# Antibody variants against a Legionellales thioredoxin

The target was thioredoxin from Legionellales: MLFLTESNFDEVVHSTECLLIEFSAAWCGPCKAYEQVLAACEKAFPNFTFAQIDIEEEFGLAEEFQVRSVPATMIIRNSVVVCMETGALTQSALTELLEQASLLDVSQLPR

The starting antibody Fv, numbered sequentially along each chain, was: VH: EVQLVESGGGLVQPGGSLRLSCAASGFTGPFRYMHWVRQAPGKGLEWVASIRRLGSKTYYADSVKGRFTISADTSKNTAYLQMNSLRAEDTAVYYCARNPDYVLYSAFEYWGQGTLVTVSS VL: DIQMTQSPSSLSASVGDRVTITCRASQSIGYALAWYQQKPGKAPKLLIYSASYLQSGVPSRFSGSRSGTDFTLTISSLQPEDFATYYCQQGYYYPWTFGQGTKVEIK

Predicted starting complex, target first:
């Protein structure tokens, strides 16, 4: 899992078409259990880059996105935040969100 | 109701200076990016400068780099544009604009009413 | 720098017409494309972000689409309040550049 900091955030966001960011902290018990869900989904969605922000080390980034509690999940498609969820998601819930985020380009069909 | 209000425009001689202010009110959270965009009379839109709140990173159009300085005072919810060594081609309406919080590239969700800068002897 | 080539520079149309405005980027910008409406003496107003997402409060007759580096703004049924100048803007990489604008006039 890629770690994001103030120094690499923009580069990763701008170069990545499908990005999931977990906001986490070392003291966060539910975050540890959630890592198993994230690992399973990462295998299932190889087109997504999975990344983590430690809110204790990167409190500026946490404030920028108004993250008040962890874990939190942010899904980004083409540099747009398309999902922001608080709490540890079940694998089925996270899978559904990733499937929905993956389908965003289908609306481009001509009319 | 959210609002951006520019001030500080006016008539100035070539080589002169002006400081523009952009006061933000009604927003529930801090900005991610604030921008200055200008429009010369009868012309299109031209981006001038941006500031990212995180790290106070600044970006400038080549036409103004070295002459203009963007800054922000987050305690006052105000952005500034210090304009030095003004030229006739800097004559324009100057808008401040705020980035959407949900868009991680630069876009201009909210705009002020604009303030006119005229550089003429 | 990323150039945005907007066309046409002006058009005339009647109320009820379907209006299409195009914008081409000189290189890939993904979906980092916004459309703005500007009326005389007023600040621009955001209509569309990320090529196709409608900004809150904007009527559903406005839509946007992307095909590679070609972007389209469509007004499905032109209304009297839609006579304005429209700009595209890329936000992918600085300098953030605008198209030259399209003036939409009543026939």
């Amino acid at each position: 899992m890629l770690f994001l900091t103030e120094s690499n955030f923009d580069e990763v966001v701008h170069s990545t078409e499908c990005l999931l960011i977990e906001f986490s902290a070392a003291w966060c018990g539910p975050c540890k259990a959630y890592e198993q869900v994230l690992a399973a989904c990462e295998k299932a969605f190889p087109n997504f880059t999975f990344a983590q922000i430690d809110i204790e080390e990167e409190f500026g980034l946490a404030e920028e996105f108004q993250v008040r509690s962890v874990p939190a999940t942010m899904i980004i498609r083409n540099s747009v935040v398309v999902c922001m969820e608080t709490g540890a998601l079940t694998q089925s819930a996270l899978t559904e969100l990733l499937e929905q985020a993956s389908l965003l380009d289908v609306s481009q069909l001509p009319r | 109701e959210v609002q951006l209000v520019e001030s500080g425009g006016g008539l100035v001689q070539p080589g002169g200076s002006l400081r523009l202010s952009c006061a933000a009110s009604g927003f529930t959270g801090p900005f991610r990016y604030m921008h200055w965009v200008r429009q010369a009379p009868g012309k299109g839109l031209e981006w001038v400068a941006s500031i990212r709140r995180l790290g106070s990173k600044t970006y400038y159009a080549d036409s103004v780099k070295g002459r203009f300085t963007i800054s922000a005072d987050t305690s006052k919810n105000t952005a500034y544009l210090q304009m030095n060594s003004l030229r006739a081609e800097d004559t324009a309406v100057y808008y401040c604009a705020r980035n959407p919080d949900y868009v991680l590239y630069s876009a201009f969700e909210y705009w002020g009413q604009g303030t006119l800068v005229t550089v003429s002897s | 720098d990323i150039q945005m080539t907007q066309s046409p520079s002006s058009l005339s149309a009647s109320v009820g017409d379907r209006v299409t405005i195009t914008c081409r980027a000189s290189q890939s910008i993904g979906y980092a494309l916004a459309w703005y409406q500007q009326k005389p003496g007023k600040a621009p107003k955001l209509l569309i972000y990320s090529a196709s997402y409608l900004q809150s409060g904007v009527p559903s007759r406005f839509s946007g689409s992307r095909s590679g580096t070609d972007f389209t703004l469509t007004i499905s049924s032109l209304q009297p309040e839609d006579f304005a100048t429209y700009y595209c803007q890329q936000g992918y990489y600085y300098p953030w550049t605008f198209g030259q604008g399209t003036k939409v006039e009543i026939k």

All structures and binding changes described here were predicted by a computational model, and none was measured.

1. Light p.Ser52Tyr was predicted to be neutral. The serine, in CDR-L2, had only grazed target Ser107, whereas the tyrosine ring rested against target Val106. This added contact brought no clear benefit, and the starting design remained the parent.

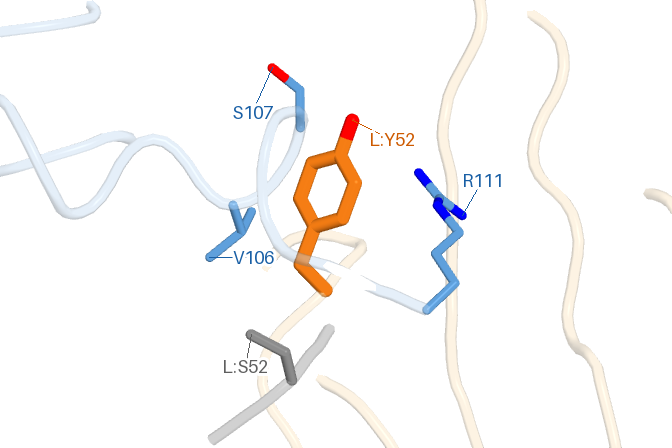
Light p.Ser52Tyr near target Val106, Ser107 and Arg111, with the old side chain gray, the new one orange and target residues blue. These views use one predicted model apiece and draw its polar contacts as dashes; the text follows the consensus of the predictions, so the two can differ.

2. Heavy p.Tyr102Asn was predicted to improve binding. Both residues, at this CDR-H3 position, made a backbone-to-backbone hydrogen bond with Val81 in a target strand. That bond used neither side chain, so the contacts did not explain the advantage of the smaller amide. This variant became the parent.

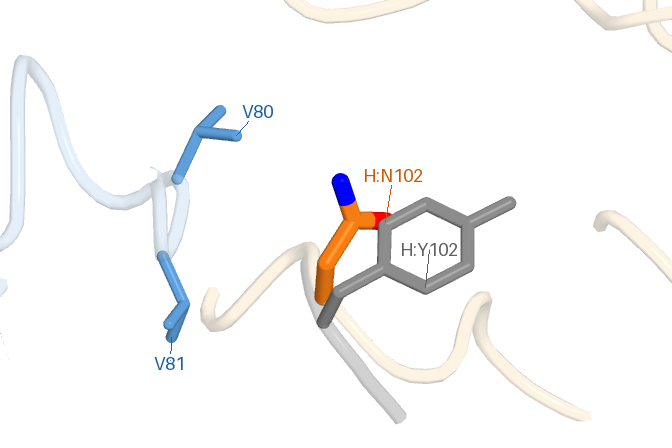
Heavy p.Tyr102Asn beside target Val80 and Val81.

3. Heavy p.Tyr105Ser left predicted binding about the same. Tyrosine and serine alike only brushed target His14 and Ser79, suggesting that the CDR-H3 ring contributed little in this parent. Elsewhere, heavy Leu104 gained contact with target Phe9, while the salt bridge from heavy Arg32 to target Glu64 and the packing of light Tyr92 on target His14 were lost. The parent was kept.

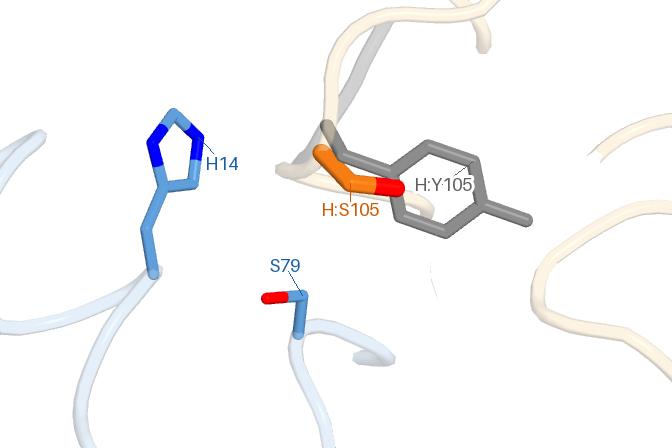
Heavy p.Tyr105Ser beside target His14 and Ser79.

4. With heavy p.Asn102Phe, predicted binding was weaker. The backbone bond to target Val81 survived, but light Tyr49 lost its packing against target Arg111. Since asparagine had now outperformed both tyrosine and phenylalanine, an aromatic ring may have been an awkward fit beside this strand. Heavy Asn102 stayed.

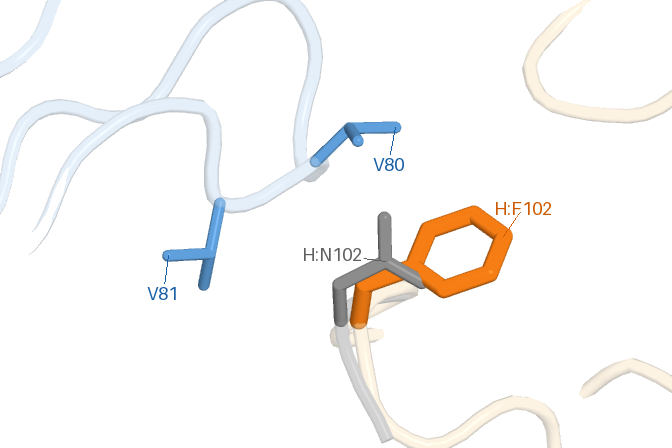
Heavy p.Asn102Phe with target Val80 and Val81.

5. Heavy p.Gly55Pro + light p.Tyr31Trp + light p.Ser52Gly was predicted to be deleterious. In CDR-L1, tryptophan kept the tyrosine's packing on target Asn78, added a hydrogen bond to it and reached target Glu17. Light Ser50 also gained a bond to that asparagine's backbone, but light Gly52 gave up the serine's bond to the backbone of target Ser107. In CDR-H2, proline traded a faint contact with target Glu6 for one with Glu64. Heavy Leu54 shifted from target Glu6 and Gly60 toward Glu63, which lost its salt bridge with heavy Arg53. The rigid proline may have distorted that loop, although no swap was isolated. All three were discarded.

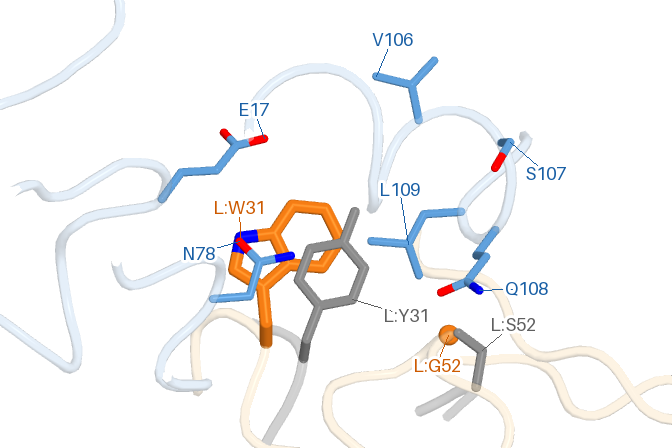
Light p.Tyr31Trp and light p.Ser52Gly with target Glu17, Asn78 and Val106 through Leu109.

6. Heavy p.Tyr33His + light p.Tyr49Arg + light p.Ser56Leu was predicted to impair binding severely. The variant could not be placed reliably on the target, so its contacts were unknown. In the parent, heavy Tyr33 and light Ser56 had merely skimmed target Asp10 and Arg111, respectively. Light Tyr49, a framework residue, had packed against target Val80 and Arg111 and hydrogen-bonded to the latter. An arginine there might have lost that packing and repelled the target's arginine, but any of the swaps could have contributed. The parent stood.

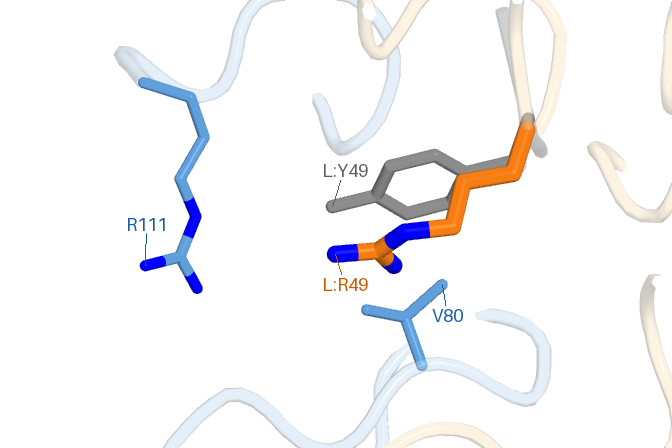
Light p.Tyr49Arg with target Val80 and Arg111.

7. Heavy p.Leu54Tyr gave weaker predicted binding. The CDR-H2 leucine had nestled against target Glu6, Gly60 and Leu61, whereas tyrosine left all three and lay against target Glu64. The ring was probably too large for the leucine's niche. New contacts from heavy Tyr105 to target His14 and from light Tyr31 to target Glu17 did not compensate, and leucine was retained.

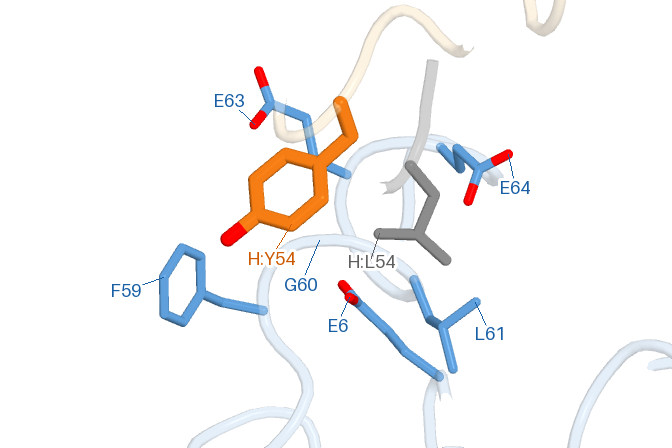
Heavy p.Leu54Tyr among target Glu6, Gly60, Leu61, Glu63 and Glu64.

8. Light p.Gly30Asn was predicted to be beneficial. The CDR-L1 glycine had made no lasting contact, while asparagine lightly touched target His14 and Asn78. Light Tyr92, in CDR-L3, also gained a hydrogen bond to the backbone of target His14. Because the asparagine's own contacts were so faint, it may have helped by steadying the neighboring loops. This variant became the parent.

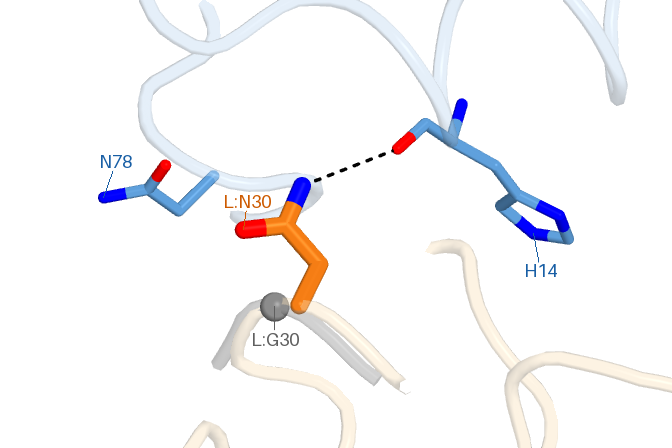
Light p.Gly30Asn near target His14 and Asn78.

9. For heavy p.Gly29Ser + heavy p.Leu54Val + heavy p.Tyr105Phe, predicted binding was weaker. The CDR-H1 serine grazed target Gln66 as glycine had, and valine kept the leucine's partners, target Glu6, Gly60 and Leu61. Phenylalanine packed on target Ser79, where tyrosine had packed on His14. Light Tyr92 exchanged its bond to the backbone of target His14 for one made through its own backbone. The shorter valine may have filled its niche less well, but these modest changes singled out no cause. None of the swaps was kept.

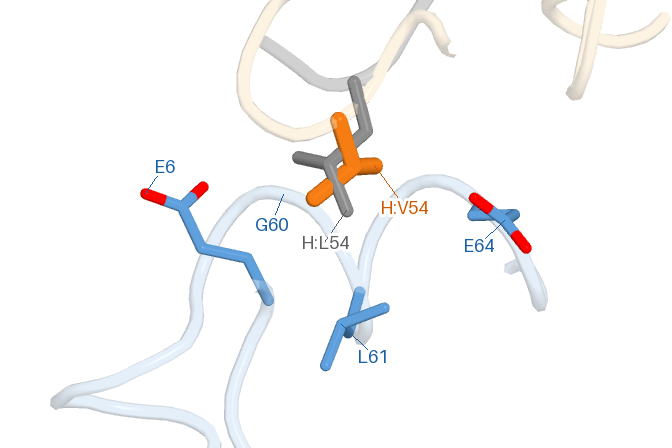
Heavy p.Leu54Val against target Glu6, Gly60, Leu61 and Glu64.

10. Light p.Ser52Lys made little difference to predicted binding. Serine had brushed target Val106, and lysine brushed target Asp105 and Ser107 without forming a salt bridge. Like the earlier tyrosine, it suggested a tolerant position at the edge of the interface. The parent was unchanged.

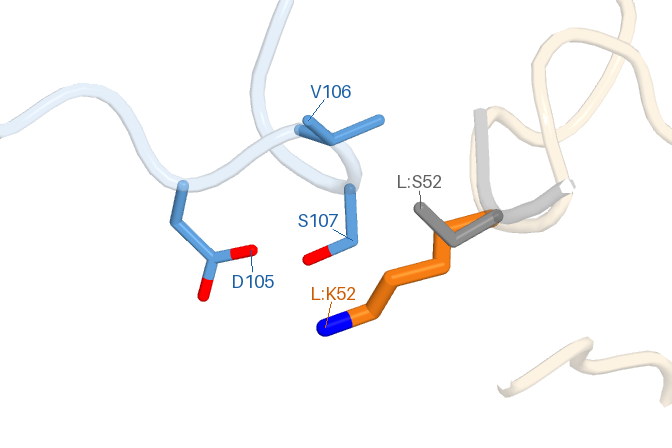
Light p.Ser52Lys near target Asp105, Val106 and Ser107.

11. Heavy p.Lys57Asp + light p.Ser50Val + light p.Tyr92Ser was predicted to impair binding. Heavy position 57 had no persistent target contact with either residue. Light Val50 packed on target Val80, which serine had only grazed along with Asn78. Light Ser92 hydrogen-bonded to target His14 through its own backbone, but lost the tyrosine's packing on that histidine and its bond to the histidine's backbone. Removing the ring was a plausible cost, as was moving a negative charge toward an acidic target, though neither was tested alone. The variant was dropped.

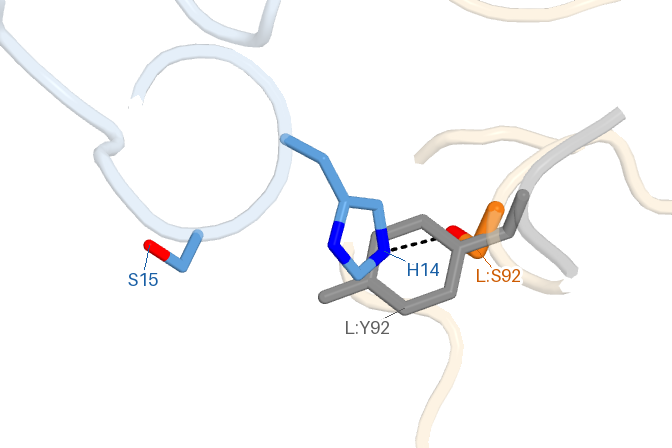
Light p.Tyr92Ser beside target His14 and Ser15.

12. Heavy p.Leu104Phe was predicted to be deleterious. The CDR-H3 leucine had sat in a largely hydrophobic pocket formed by target Val13, Phe65, Ile76, Ser79 and Val81, with a backbone-to-backbone bond to Ser79. Phenylalanine kept all of this and reached target Phe9 too. Light Ser52 and Tyr53 gained contacts around target Val106 and Ser107, while light Tyr92 lost its bond to the backbone of target His14. The larger ring may have crowded the pocket and shifted the antibody, so extra contacts need not have meant a better fit. Leucine stayed.

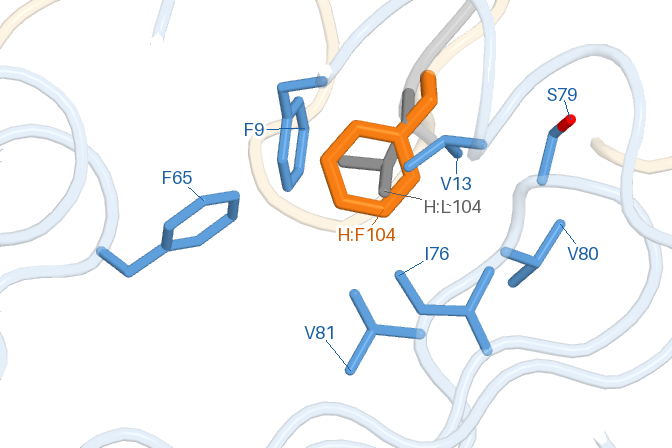
Heavy p.Leu104Phe among target Phe9, Val13, Phe65, Ile76, Ser79 and Val81.

13. Heavy p.Asn102Ser weakened predicted binding. Once again the backbone bond to target Val81 persisted, so the contacts offered no explanation. Being small and polar was evidently not enough, and asparagine may have supported the loop's shape better than serine or either ring. It remained in the parent.

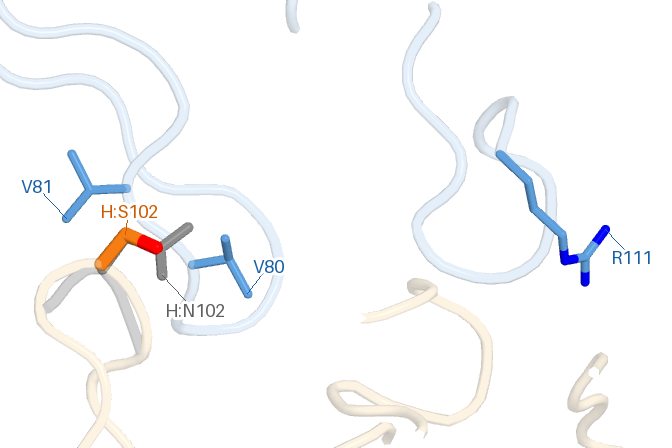
Heavy p.Asn102Ser with target Val80, Val81 and Arg111.

14. With heavy p.Tyr105Glu, predicted binding was much weaker. In this parent the tyrosine had packed on target His14, whereas glutamate only skimmed target His14, Asn78 and Ser79. Light Tyr92 also lost its bond to the histidine's backbone. Serine had been tolerated here in an earlier parent, so the likelier problem was a negative charge with no salt-bridge partner, rather than loss of the ring alone. The swap was rejected.

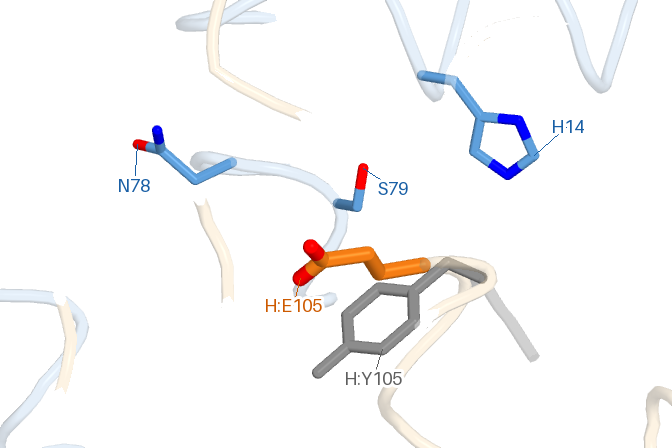
Heavy p.Tyr105Glu near target His14, Asn78 and Ser79.

15. Heavy p.Arg52Ala was predicted to be strongly deleterious. The CDR-H2 arginine had packed on target Asp10 and formed salt bridges with both Asp10 and Glu64, linking two target helices. Alanine had neither the reach nor the charge to do so, and the model found no dependable bound arrangement. This single swap pointed to the arginine as an anchor, and the parent was kept.

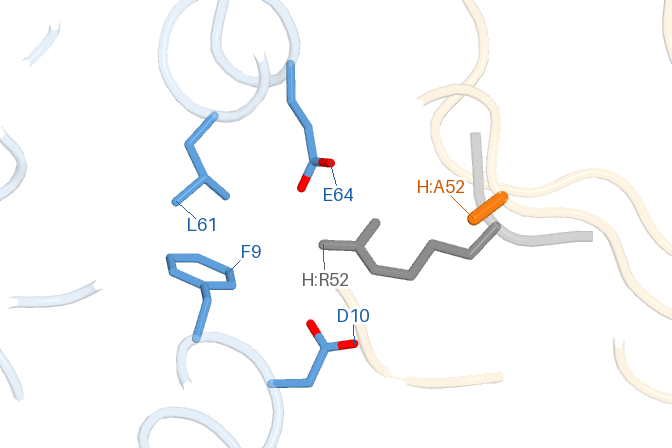
Heavy p.Arg52Ala, overlaid on the parent's pose, with target Phe9, Asp10, Leu61 and Glu64.

16. Heavy p.Arg52Asn + light p.Tyr49Arg + light p.Gln55Trp greatly weakened predicted binding. Again, no trustworthy complex emerged. The swaps removed the heavy arginine that bridged target Asp10 and Glu64, the light tyrosine that packed on target Val80, and a light glutamine with no stable contact. Given the alanine result, losing the salt bridges could have been sufficient, which left the light swaps' effects unresolved. None was carried forward.

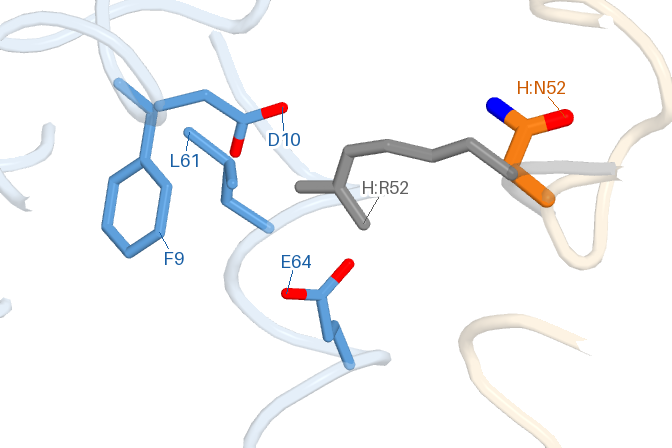
Heavy p.Arg52Asn, overlaid on the parent's pose, with target Phe9, Asp10, Leu61 and Glu64.

17. For light p.Tyr31Arg + light p.Tyr53Trp + light p.Tyr92Phe, predicted binding was stronger. Arginine preserved the packing on target Asn78 and added a salt bridge to target Asp105. In CDR-L2, tryptophan left the tyrosine's partner, target Val106, and spread over a hydrophobic patch of target Val80, Val82 and Leu104. Phenylalanine still packed on target His14 but lacked the tyrosine's hydrogen bond, showing that an improved variant could do without it. The salt bridge and broader packing were both plausible gains, but their shares could not be separated. All three swaps were kept.

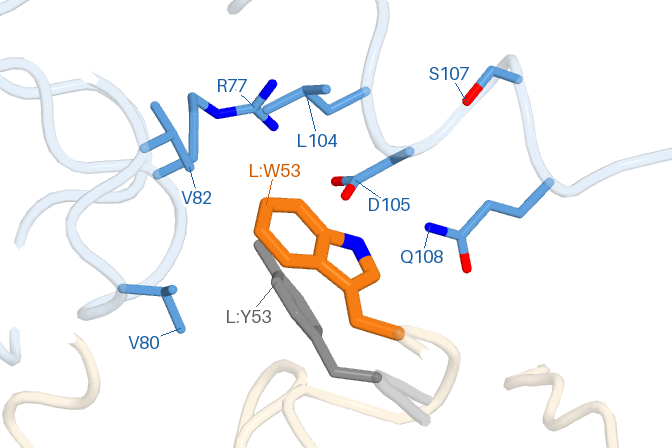
Light p.Tyr53Trp with target Val80, Val82, Leu104 and neighboring residues.

The best design overall carried heavy p.Tyr102Asn + light p.Gly30Asn + light p.Tyr31Arg + light p.Tyr53Trp + light p.Tyr92Phe. Its interface was modelled with confidence, and its predicted binding was far stronger than that of the starting design.

Its sequence was: VH: EVQLVESGGGLVQPGGSLRLSCAASGFTGPFRYMHWVRQAPGKGLEWVASIRRLGSKTYYADSVKGRFTISADTSKNTAYLQMNSLRAEDTAVYYCARNPDNVLYSAFEYWGQGTLVTVSS VL: DIQMTQSPSSLSASVGDRVTITCRASQSINRALAWYQQKPGKAPKLLIYSASWLQSGVPSRFSGSRSGTDFTLTISSLQPEDFATYYCQQGFYYPWTFGQGTKVEIK

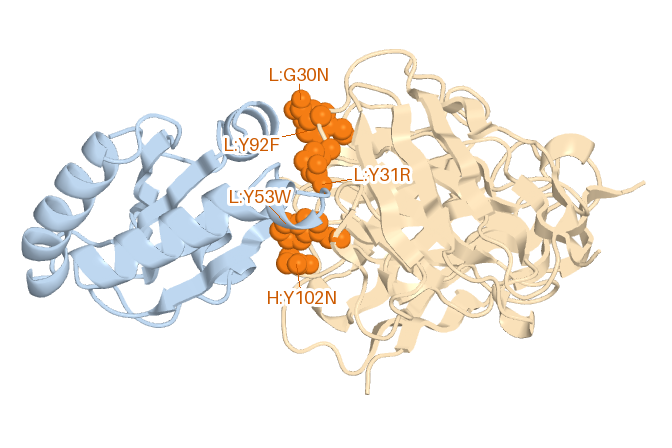
The whole final complex, with the target pale blue, the binder pale orange and side chains that differ from the start as orange spheres.

Against this target, the predictions favored positive charge facing the acidic helices, above all heavy Arg52 between target Asp10 and Glu64, with heavy Arg32 and Arg53 meeting target Glu64 and Glu63. They preferred leucine at heavy 54, against target Gly60 and Leu61, and at heavy 104, in the pocket around target Val13, Phe65 and Ile76. Asparagine did best at heavy 102, whose backbone paired with target Val81. On the light chain they favored Asn30 and, as a group, Arg31 reaching target Asp105, Trp53 covering the hydrophobic patch and Phe92 against target His14, with Tyr49 retained on target Val80. Light position 52 offered little to gain. The predictions argued against removing heavy Arg52, placing aromatic rings at heavy 54, 102 or 104, and putting glutamate at heavy 105.